Client: What is the target, and where is its site?

Consultant: It is a coil-containing protein from an unclassified Caudoviricetes virus, possibly just one domain of it. The site spans strands, neighbouring helices and a tryptophan-bearing loop. All structures and binding outcomes here are computed, not measured.

Client: The target sequence is: MKRQKYVDSLKKGSVLWKVCTYITEDGRRHVDVDRFVVSSIRNLPKPYWNGHTFLRGCIKTIYVRDFDGGKLVSRFTVGDDLPRGFYTTQLQALKFAKFDVENSIKWYEEEIRVKQFSENVMAEYHEELNDHVIMLRNIKGKITKLKKANK

The starting minibinder, our first baseline, is: MRRLRRREYAEVRRRLVELLRRMAEEDPSPEAREKLSRLFELADSVSSGSLLRLVHEFGRAFGEENPYYQEMVRILYQ

Backbone model:
């Protein structure tokens, strides 16, 4: 699935969405639609040494941070496609996550079918495949809930 | 499969991504840069919650004799 094309309305305070996964202390894998924010849009200087002085070029850059922590999580040039997995709507982020997990399931199924892994590695691949099936179910449920909420 | 707590998962992922970054800083060939770009994208996917795939895809791209691969395996299975 392609990256989201640049949206001219992006500005400081604009919200971006990305689906992320976590493993909690109980060992269960969770899937969340995480909220990020455009914290600034500013020129990123590129110092250039011409032999006796620094010259500066500027690339207009969007800075993306966690909504609650202020941690920088991404940067991209104004006009470029958004970074992988970032979308302007929750629905598009979830659709990307569904596509990504479906492809990973196919990858694990093919590896299990064709590879001659040791017993321990094969067990790990089966466990990962099962986790991805559970993640896909959760993602599909979130899509359904979101579509109902937006009707 | 080895079950990592959220904190342990983040640290292992950070170490693996750092190895990818070090390799990229060595000015690899255009072909190697494209392979690394795909691995960085894989590290950012939802499915990268299983770092197993990231390490195995690295091994396919660069060979299992690659010192970075051997370190990634050591980090993942320590």
């Amino acid at each position: 699935m392609k990256r989201q094309k640049y949206v001219d309305s992006l500005k400081k305070g604009s919200v971006l969405w990305k689906v992320c996964t976590y493993i909690t202390e109980d060992g269960r894998r969770h899937v969340d639609v995480d909220r990020f924010v455009v914290s600034s849009i500013r020129n990123l200087p590129k110092p250039y040494w011409n032999g006796h002085t620094f010259l500066r070029g500027c690339i207009k850059t969007i800075y993306v941070r966690d909504f609650d922590g202020g941690k920088l999580v991404s940067r991209f040039t104004v006009g470029d496609d958004l970074p992988r997995g970032f979308y302007t709507t929750q629905l598009q982020a979830l659709k990307f996550a569904k596509f990504d997990v479906e492809n990973s399931i196919k990858w694990y199924e093919e590896e299990i079918r064709v590879k001659q892994f040791s017993e321990n590695v094969m067990a790990e691949y089966h466990e990962e495949l099962n986790d991805h099936v559970i993640m896909l179910r959760n993602i599909k449920g979130k899509i359904t809930k979101l579509k109902k909420a937006n009707k | 499969m080895r079950r990592l707590r959220r904190r342990e998962y983040a640290e292992v992922r950070r170490r693996l991504v750092e190895l990818l970054r070090r390799m990229a800083e060595e000015d690899p060939s255009p072909e190697a840069r494209e392979k690394l770009s795909r691995l960085f994208e894989l590290a950012d996917s939802v499915s990268s919650g299983s770092l197993l795939r990231l390490v195995h895809e690295f091994g396919r791209a660069f060979g299992e004799e690659n010192p970075y691969y051997q370190e990634m395996v050591r980090i993942l299975y320590q």

Does the binder mutant Asp44Gln/Gly49Tyr/Arg53Tyr show enhanced affinity?

Consultant: No, predicted affinity is greatly diminished. In the baseline, Asp44 in helix 2 makes a backbone hydrogen bond to target Lys18. In helix 3, Gly49 grazes target Thr21 and Arg29, while Arg53 hydrogen-bonds to target Ser104 and rests on Trp107. The mutant has no reliable pose, so crowding at position 49 is only a guess.

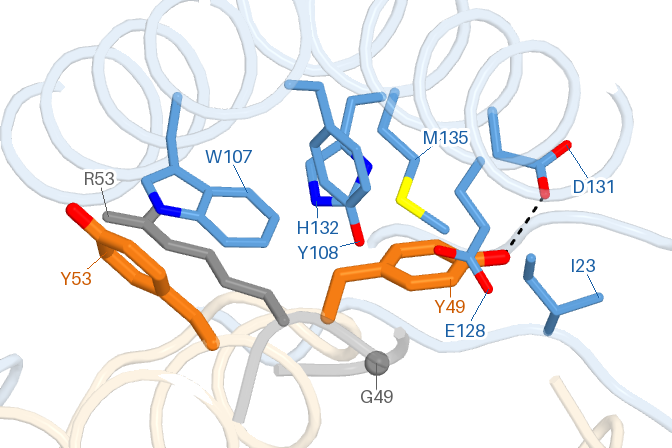
Gly49Tyr and Arg53Tyr near target Trp107, Tyr108 and His132, with old side chains gray, new ones orange and target residues blue. Only one of the repeated predictions is pictured each time, with dashes for its possible hydrogen bonds; the description keeps to bonds found in a majority of the models.

Client: True or false: with Ser45Lys/Gly49Asp/Ser50Asn, the binder no longer binds as well as the baseline.

Consultant: True, it is predicted to bind far less well. Baseline Ser45, in a loop, hydrogen-bonds to target Asp100, and Ser50 in helix 3 to target Tyr108 and Glu128. All three replacements are larger and may not fit, but the mutant's placement is uncertain.

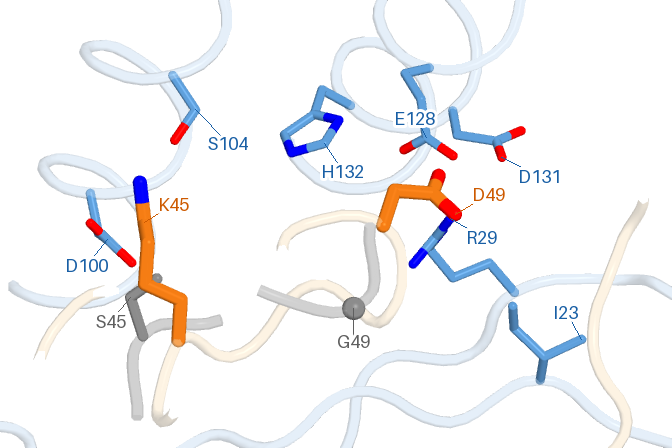
Gly49Asp and Ser45Lys, laid onto the baseline pose, near target Arg29, Asp100 and Glu128.

Client: Following Leu4Met, how does the binder compare?

Consultant: It is expected to bind worse. Leu4, in the opening loop, only brushes target Ile23. The more flexible methionine yields no dependable pose, and so light a contact doesn't explain why.

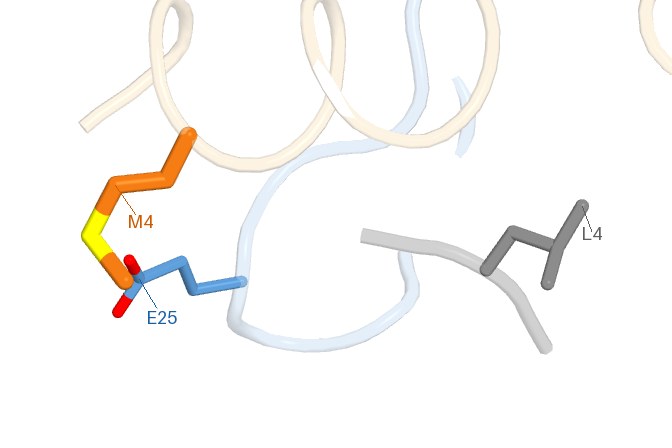
Leu4Met, laid onto the baseline pose, near target Glu25.

Client: True or false: Arg5Phe/Ser47Asp/Ser50Tyr strengthens binding.

Consultant: False; modelled binding gets much weaker. Among the baseline's loop residues, Arg5 skims target Ile23, while Ser47 hydrogen-bonds to target Ser104 and lies against His132. Charge or bulk in place of the serines may disrupt their close polar contacts, though no trustworthy pose shows this.

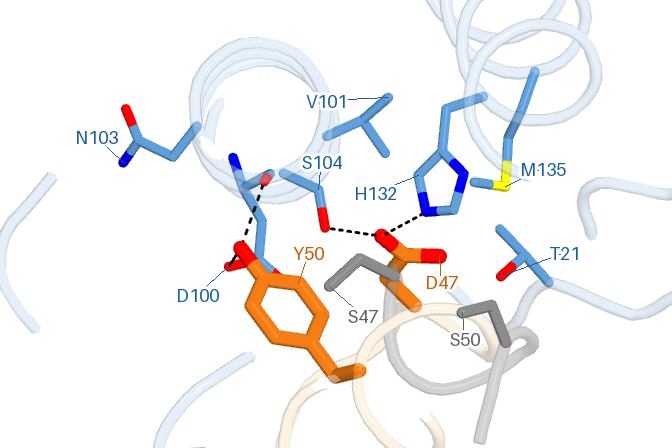
Ser47Asp and Ser50Tyr near target Asp100, Ser104 and His132.

Client: Does Leu4Ile/Arg53Ser enhance affinity?

Consultant: No, computed affinity is diminished, and the pose is uncertain. Serine is probably too short to replace Arg53 against target Ser104 and Trp107, but the change at position 4 could also matter.

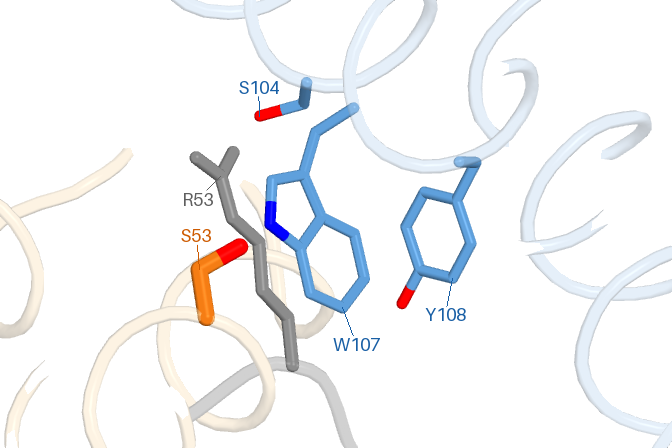
Arg53Ser near target Ser104, Trp107 and Tyr108.

Client: True or false: with Leu4Met/Phe40Tyr/Glu41Asp, the binder no longer binds as well.

Consultant: False; it is predicted to bind better, and this becomes the baseline. In helix 2, Phe40 has no lasting contact, whereas Tyr40 lies against target Trp49, Asn50 and Gly51. Glu41 forms salt bridges with target Arg3 and Arg84. The shorter Asp41 keeps the first, still packs against Arg84, and adds a backbone hydrogen bond there and a hydrogen bond to target His52. Binder Ser37 also bonds to His52, while Val46 leaves target Val101.

Met4 only grazes target Tyr22 and Ile23 and fares worse alone, so the helix 2 pair probably helps, though neither is isolated.

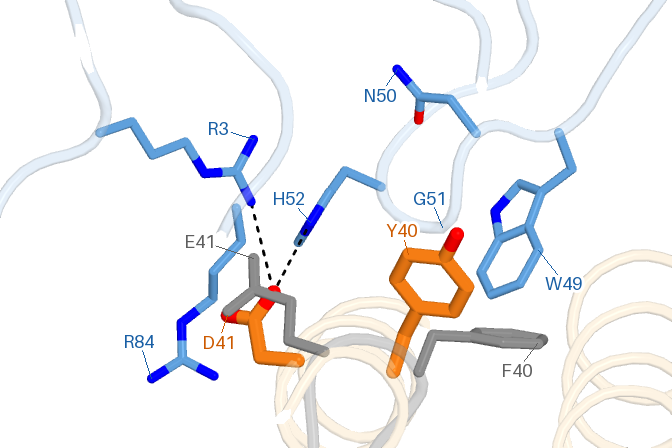
Glu41Asp and Phe40Tyr near target Trp49, Asn50, His52 and Arg84.

Client: Following Arg6Phe/Ser37Asp/Asp41Glu, how does it compare?

Consultant: It is expected to bind far worse, with no settled pose. Baseline Arg6, in helix 1, packs against target Tyr22 and forms salt bridges with Asp32 and Asp34, which phenylalanine cannot do. The other substitutions alter both binder residues that bond to target His52, so the cause is unclear.

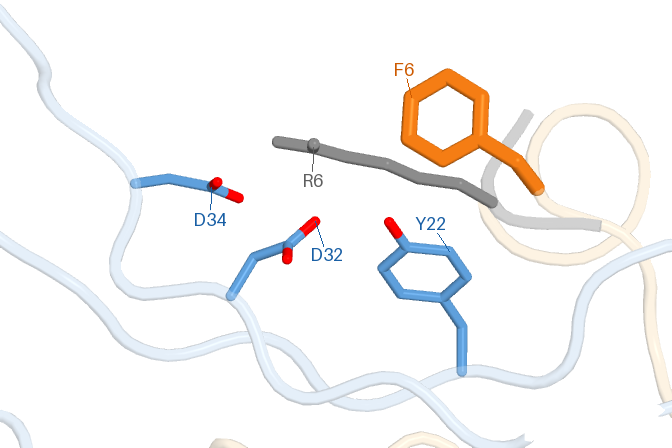
Arg6Phe, laid onto the baseline pose, near target Tyr22, Asp32 and Asp34.

Client: True or false: Ser45His/Leu52Tyr strengthens binding.

Consultant: False; predicted binding is much weaker. Baseline Ser45 bonds to target Asp100, and Leu52 in helix 3 nestles against target Glu124 and Tyr125. Rings may be too bulky here, but the mutant cannot be placed reliably.

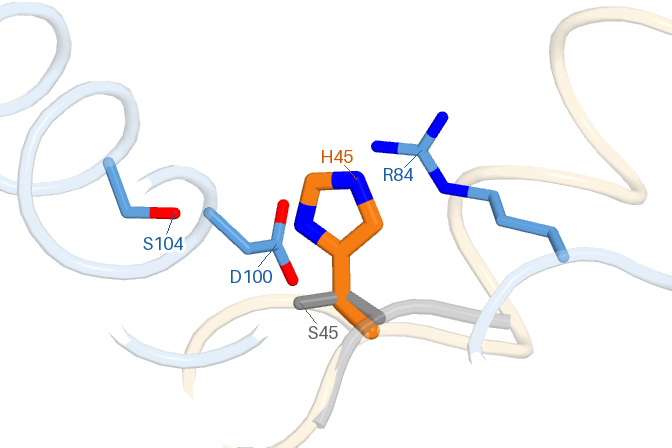
Ser45His near target Arg84, Asp100 and Ser104.

Client: Does Leu20Ala enhance affinity?

Consultant: No, modelled affinity is diminished. Leu20 in helix 1 packs against target Trp49, and alanine loses that contact, presumably for lack of reach. New packing of binder Val46 on target Thr21, and binder His56 on target Trp107, apparently doesn't compensate.

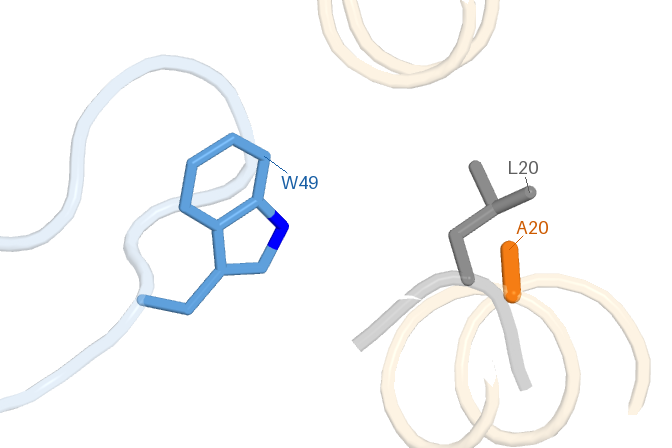
Leu20Ala beside target Trp49.

Client: True or false: with Leu36Asn/Asp44Glu/Arg60Trp, the binder no longer binds as well.

Consultant: True, it is predicted to bind far less well. Baseline Leu36 in helix 2 brushes target Trp49 and Gly51, and Asp44 bonds to target Lys18. Arg60 in helix 3 pairs with target Glu111, despite the like-charged Lys115 nearby. Tryptophan cannot keep that salt bridge, but without a credible pose no single cause stands out.

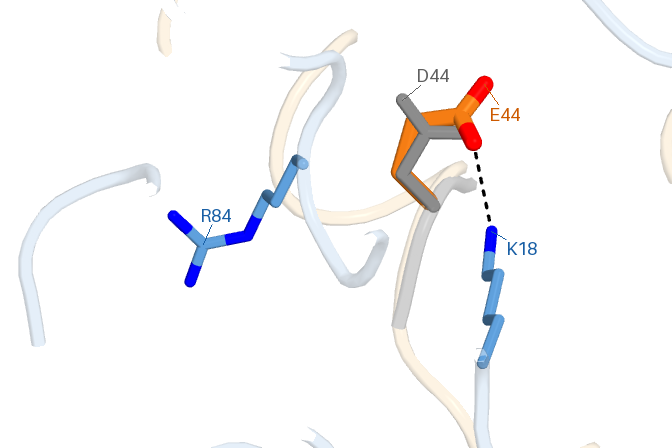
Asp44Glu near target Lys18 and Arg84.

Client: Following Arg21Ile/Glu25Gln/Tyr40Phe, how does it compare?

Consultant: It is computed to bind worse. In helix 1, Ile21 packs against target Trp49 as arginine does, but Gln25 loses the glutamate's contact with target Phe54. Phe40 keeps target Trp49 and Gly51 but drops Asn50, hinting at a role for the hydroxyl. Binder Arg3 also loses its salt bridge to target Glu127, so several losses may contribute.

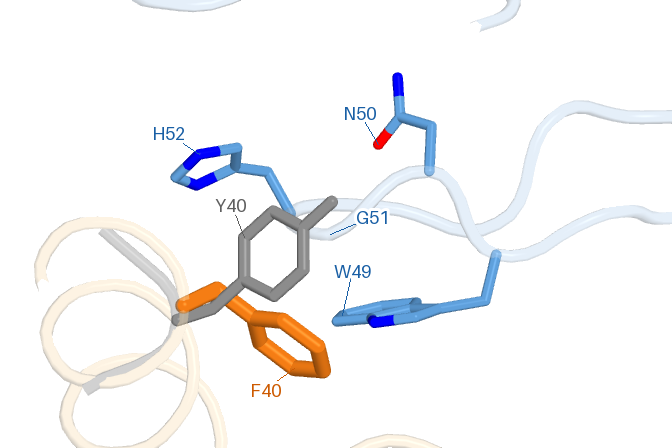
Tyr40Phe near target Trp49, Asn50, Gly51 and His52.

Client: True or false: Tyr9Phe strengthens binding.

Consultant: True, predicted binding improves greatly, making this the baseline. Tyr9 in helix 1 has no persistent contact, while Phe9 packs against target Cys20 and Tyr22. Removing the hydroxyl plausibly lets the ring settle onto this strand without burying a polar group. Binder Met1 also gains packing on target Ile23 and Glu128 and a backbone hydrogen bond to the latter, although binder Arg3 loses its Glu127 salt bridge.

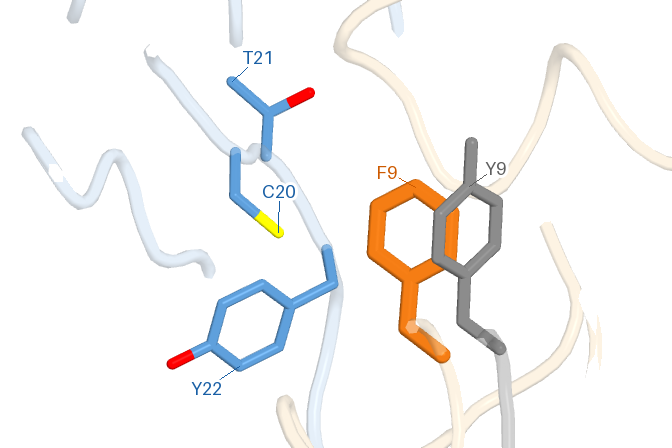
Tyr9Phe near target Cys20, Thr21 and Tyr22.

Client: Does Arg5Thr/Arg7Lys enhance affinity?

Consultant: Yes, predicted affinity is enhanced, and both substitutions join the baseline. The contacts don't explain it. Position 5 skims target Tyr22 and Thr24 either way, position 7 in helix 1 makes no regular contact, and binder Met1 loses its hydrogen bond to target Glu128.

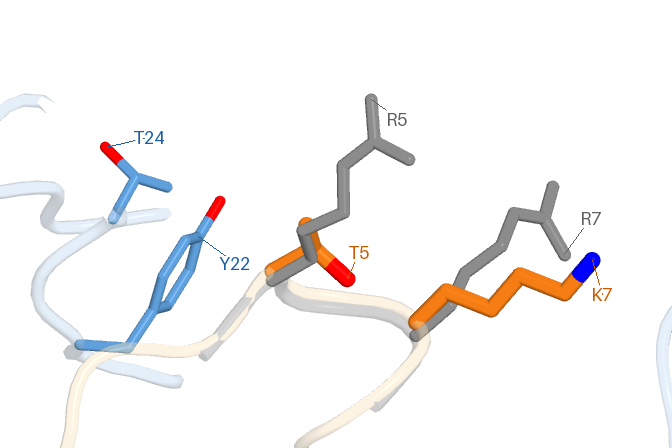
Arg5Thr and Arg7Lys near target Tyr22 and Thr24.

Client: True or false: with Phe9Tyr, the binder no longer binds as well.

Consultant: True, it is expected to bind far less well. Restoring the hydroxyl removes the packing on target Cys20 and Tyr22, supporting a preference for a nonpolar ring. Binder Met1 trades its contacts with target Ile23, Glu128 and Asp131 for a backbone hydrogen bond to Glu124. Binder Arg3 pairs with target Asp131 but approaches the like-charged Arg29.

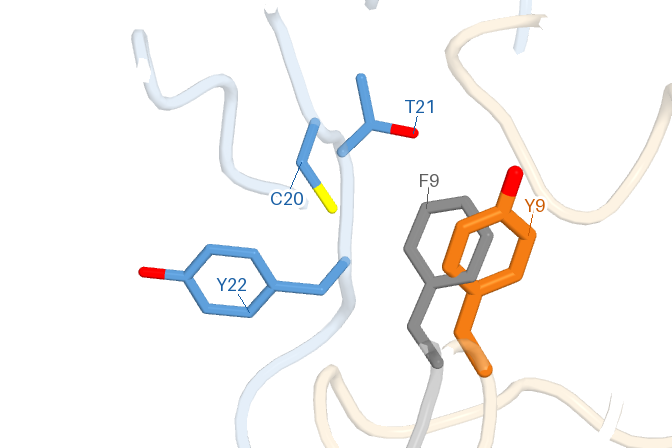
Phe9Tyr near target Cys20, Thr21 and Tyr22.

Client: Following Phe9Tyr/Arg13Met/Tyr40Leu, how does it compare?

Consultant: It is modelled to bind far worse, with no convincing pose. Baseline Arg13 in helix 1 hardly reaches target Lys18, and leucine replaces the Tyr40 ring lying along the target's Trp49 loop. Phe9Tyr alone is already very costly, so this says little about the other substitutions.

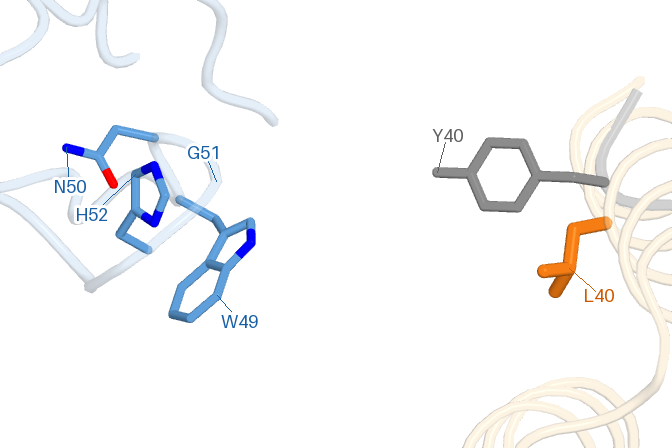
Tyr40Leu near target Trp49, Asn50, Gly51 and His52.

Client: True or false: Arg14Ala/Leu20His/Asp41Ser strengthens binding.

Consultant: False; computed binding gets much weaker. Baseline Arg14 in helix 1 has no consistent contact, but Leu20 meets target Trp49, and Asp41 engages target His52 and Arg84. A more polar residue 20 or an uncharged residue 41 could hurt, though the mutant's pose is too uncertain to tell.

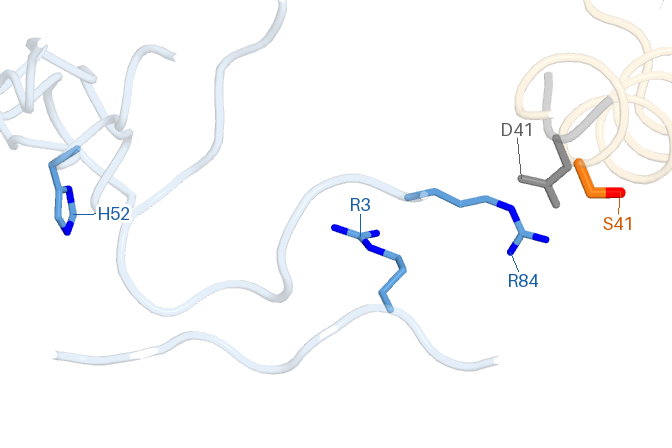
Asp41Ser near target Arg3, His52 and Arg84.

Client: Does Met4Phe enhance affinity?

Consultant: No, predicted affinity is greatly diminished. Met4 makes a backbone-to-backbone hydrogen bond with target Ile23, which Phe4 merely grazes. Binder Met1 loses target Ile23, Glu128 and Asp131, suggesting that the ring displaces the opening loop. New contacts from binder Arg3 to target Asp131, and binder Ser47 to target Met135, seem insufficient.

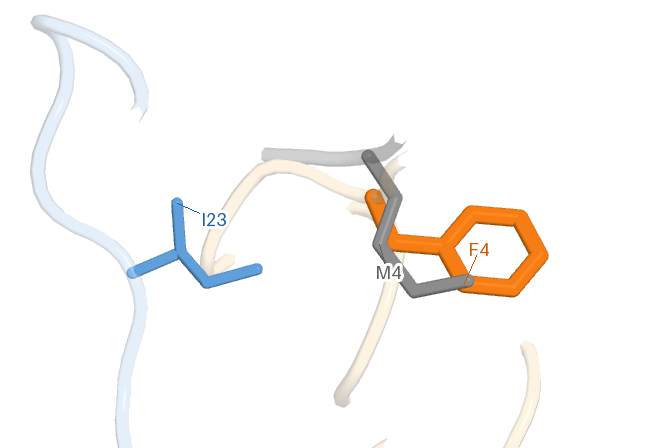
Met4Phe beside target Ile23, with the baseline binder laid onto the new pose.

Client: True or false: with Phe9Val/Leu20Tyr, the binder no longer binds as well.

Consultant: True, it is predicted to bind far less well. Val9 loses target Cys20 and Tyr22, and Tyr20 loses target Trp49. The pose shifts, with binder Met1 shedding contacts while Val46 and Ser47 gain packing on target Val101 and His132, respectively. Valine may be too short and tyrosine too large, but their effects aren't separated.

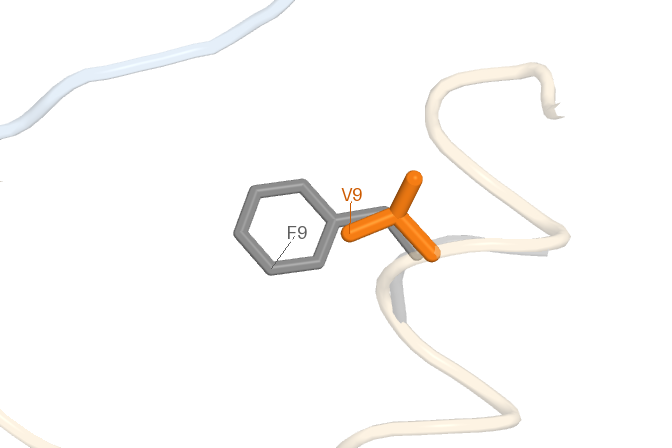
Phe9Val, with the baseline binder laid onto the new pose and no target residue close enough to draw.

Client: Following Arg6Phe alone, how does it compare?

Consultant: It is expected to bind far worse. Arg6 now packs against target Cys20, Tyr22 and Asp34, with salt bridges to Asp34 and Asp66. Phenylalanine keeps only Tyr22, and binder Met1 again loses target Ile23, Glu128 and Asp131. This acidic patch appears to need a long, positive side chain.

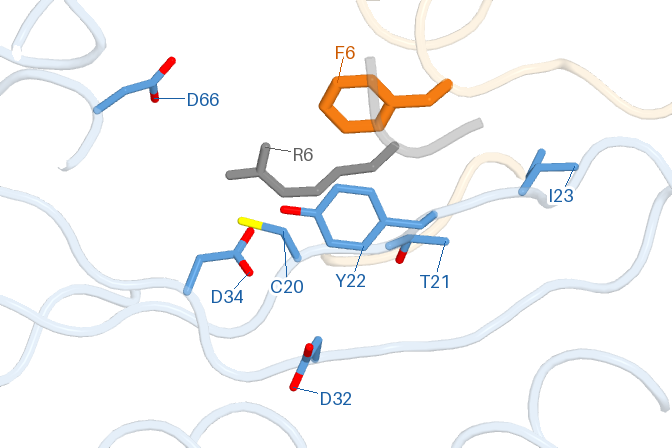
Arg6Phe near target Cys20, Tyr22, Asp34 and Asp66.

Client: Which design is best overall?

Consultant: The one carrying Leu4Met/Arg5Thr/Arg7Lys/Tyr9Phe/Phe40Tyr/Glu41Asp. It is predicted to bind far better than the start, with a confidently modelled interface.

Its sequence is: MRRMTRKEFAEVRRRLVELLRRMAEEDPSPEAREKLSRLYDLADSVSSGSLLRLVHEFGRAFGEENPYYQEMVRILYQ

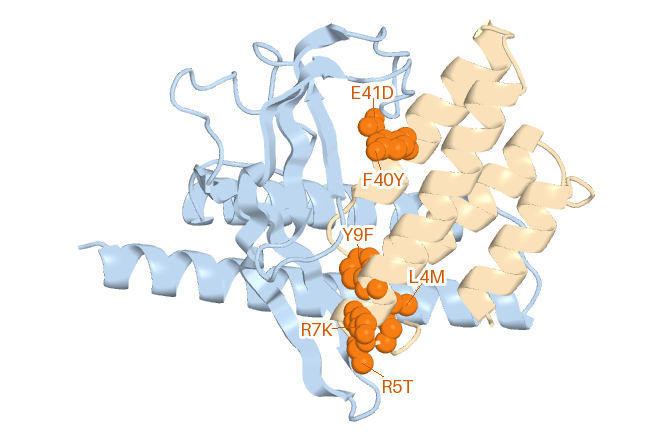
The final complex, with the target pale blue, the binder pale orange and side chains that differ from the start as orange spheres.

Client: What does this target want from a binder?

Consultant: The predictions favor a nonpolar ring at binder position 9 against target Cys20 and Tyr22, arginine at 6 beside target Asp34 and Asp66, and leucine at 20 against target Trp49. Single substitutions support each. They also favor methionine over phenylalanine at 4, with the opening loop lying along target Ile23.

Support is less direct for Tyr40 on the target's Trp49 loop and Asp41 by target His52 and Arg84. The same goes for keeping small binder residues at 45, 47, 49 and 50, Leu52 and Arg53 against the target helices, and Arg60 opposite target Glu111, since these only change in combination.

The predictions argue most clearly against a hydroxyl on the ring at 9, phenylalanine at 4 or 6, and shortening residue 20 to alanine.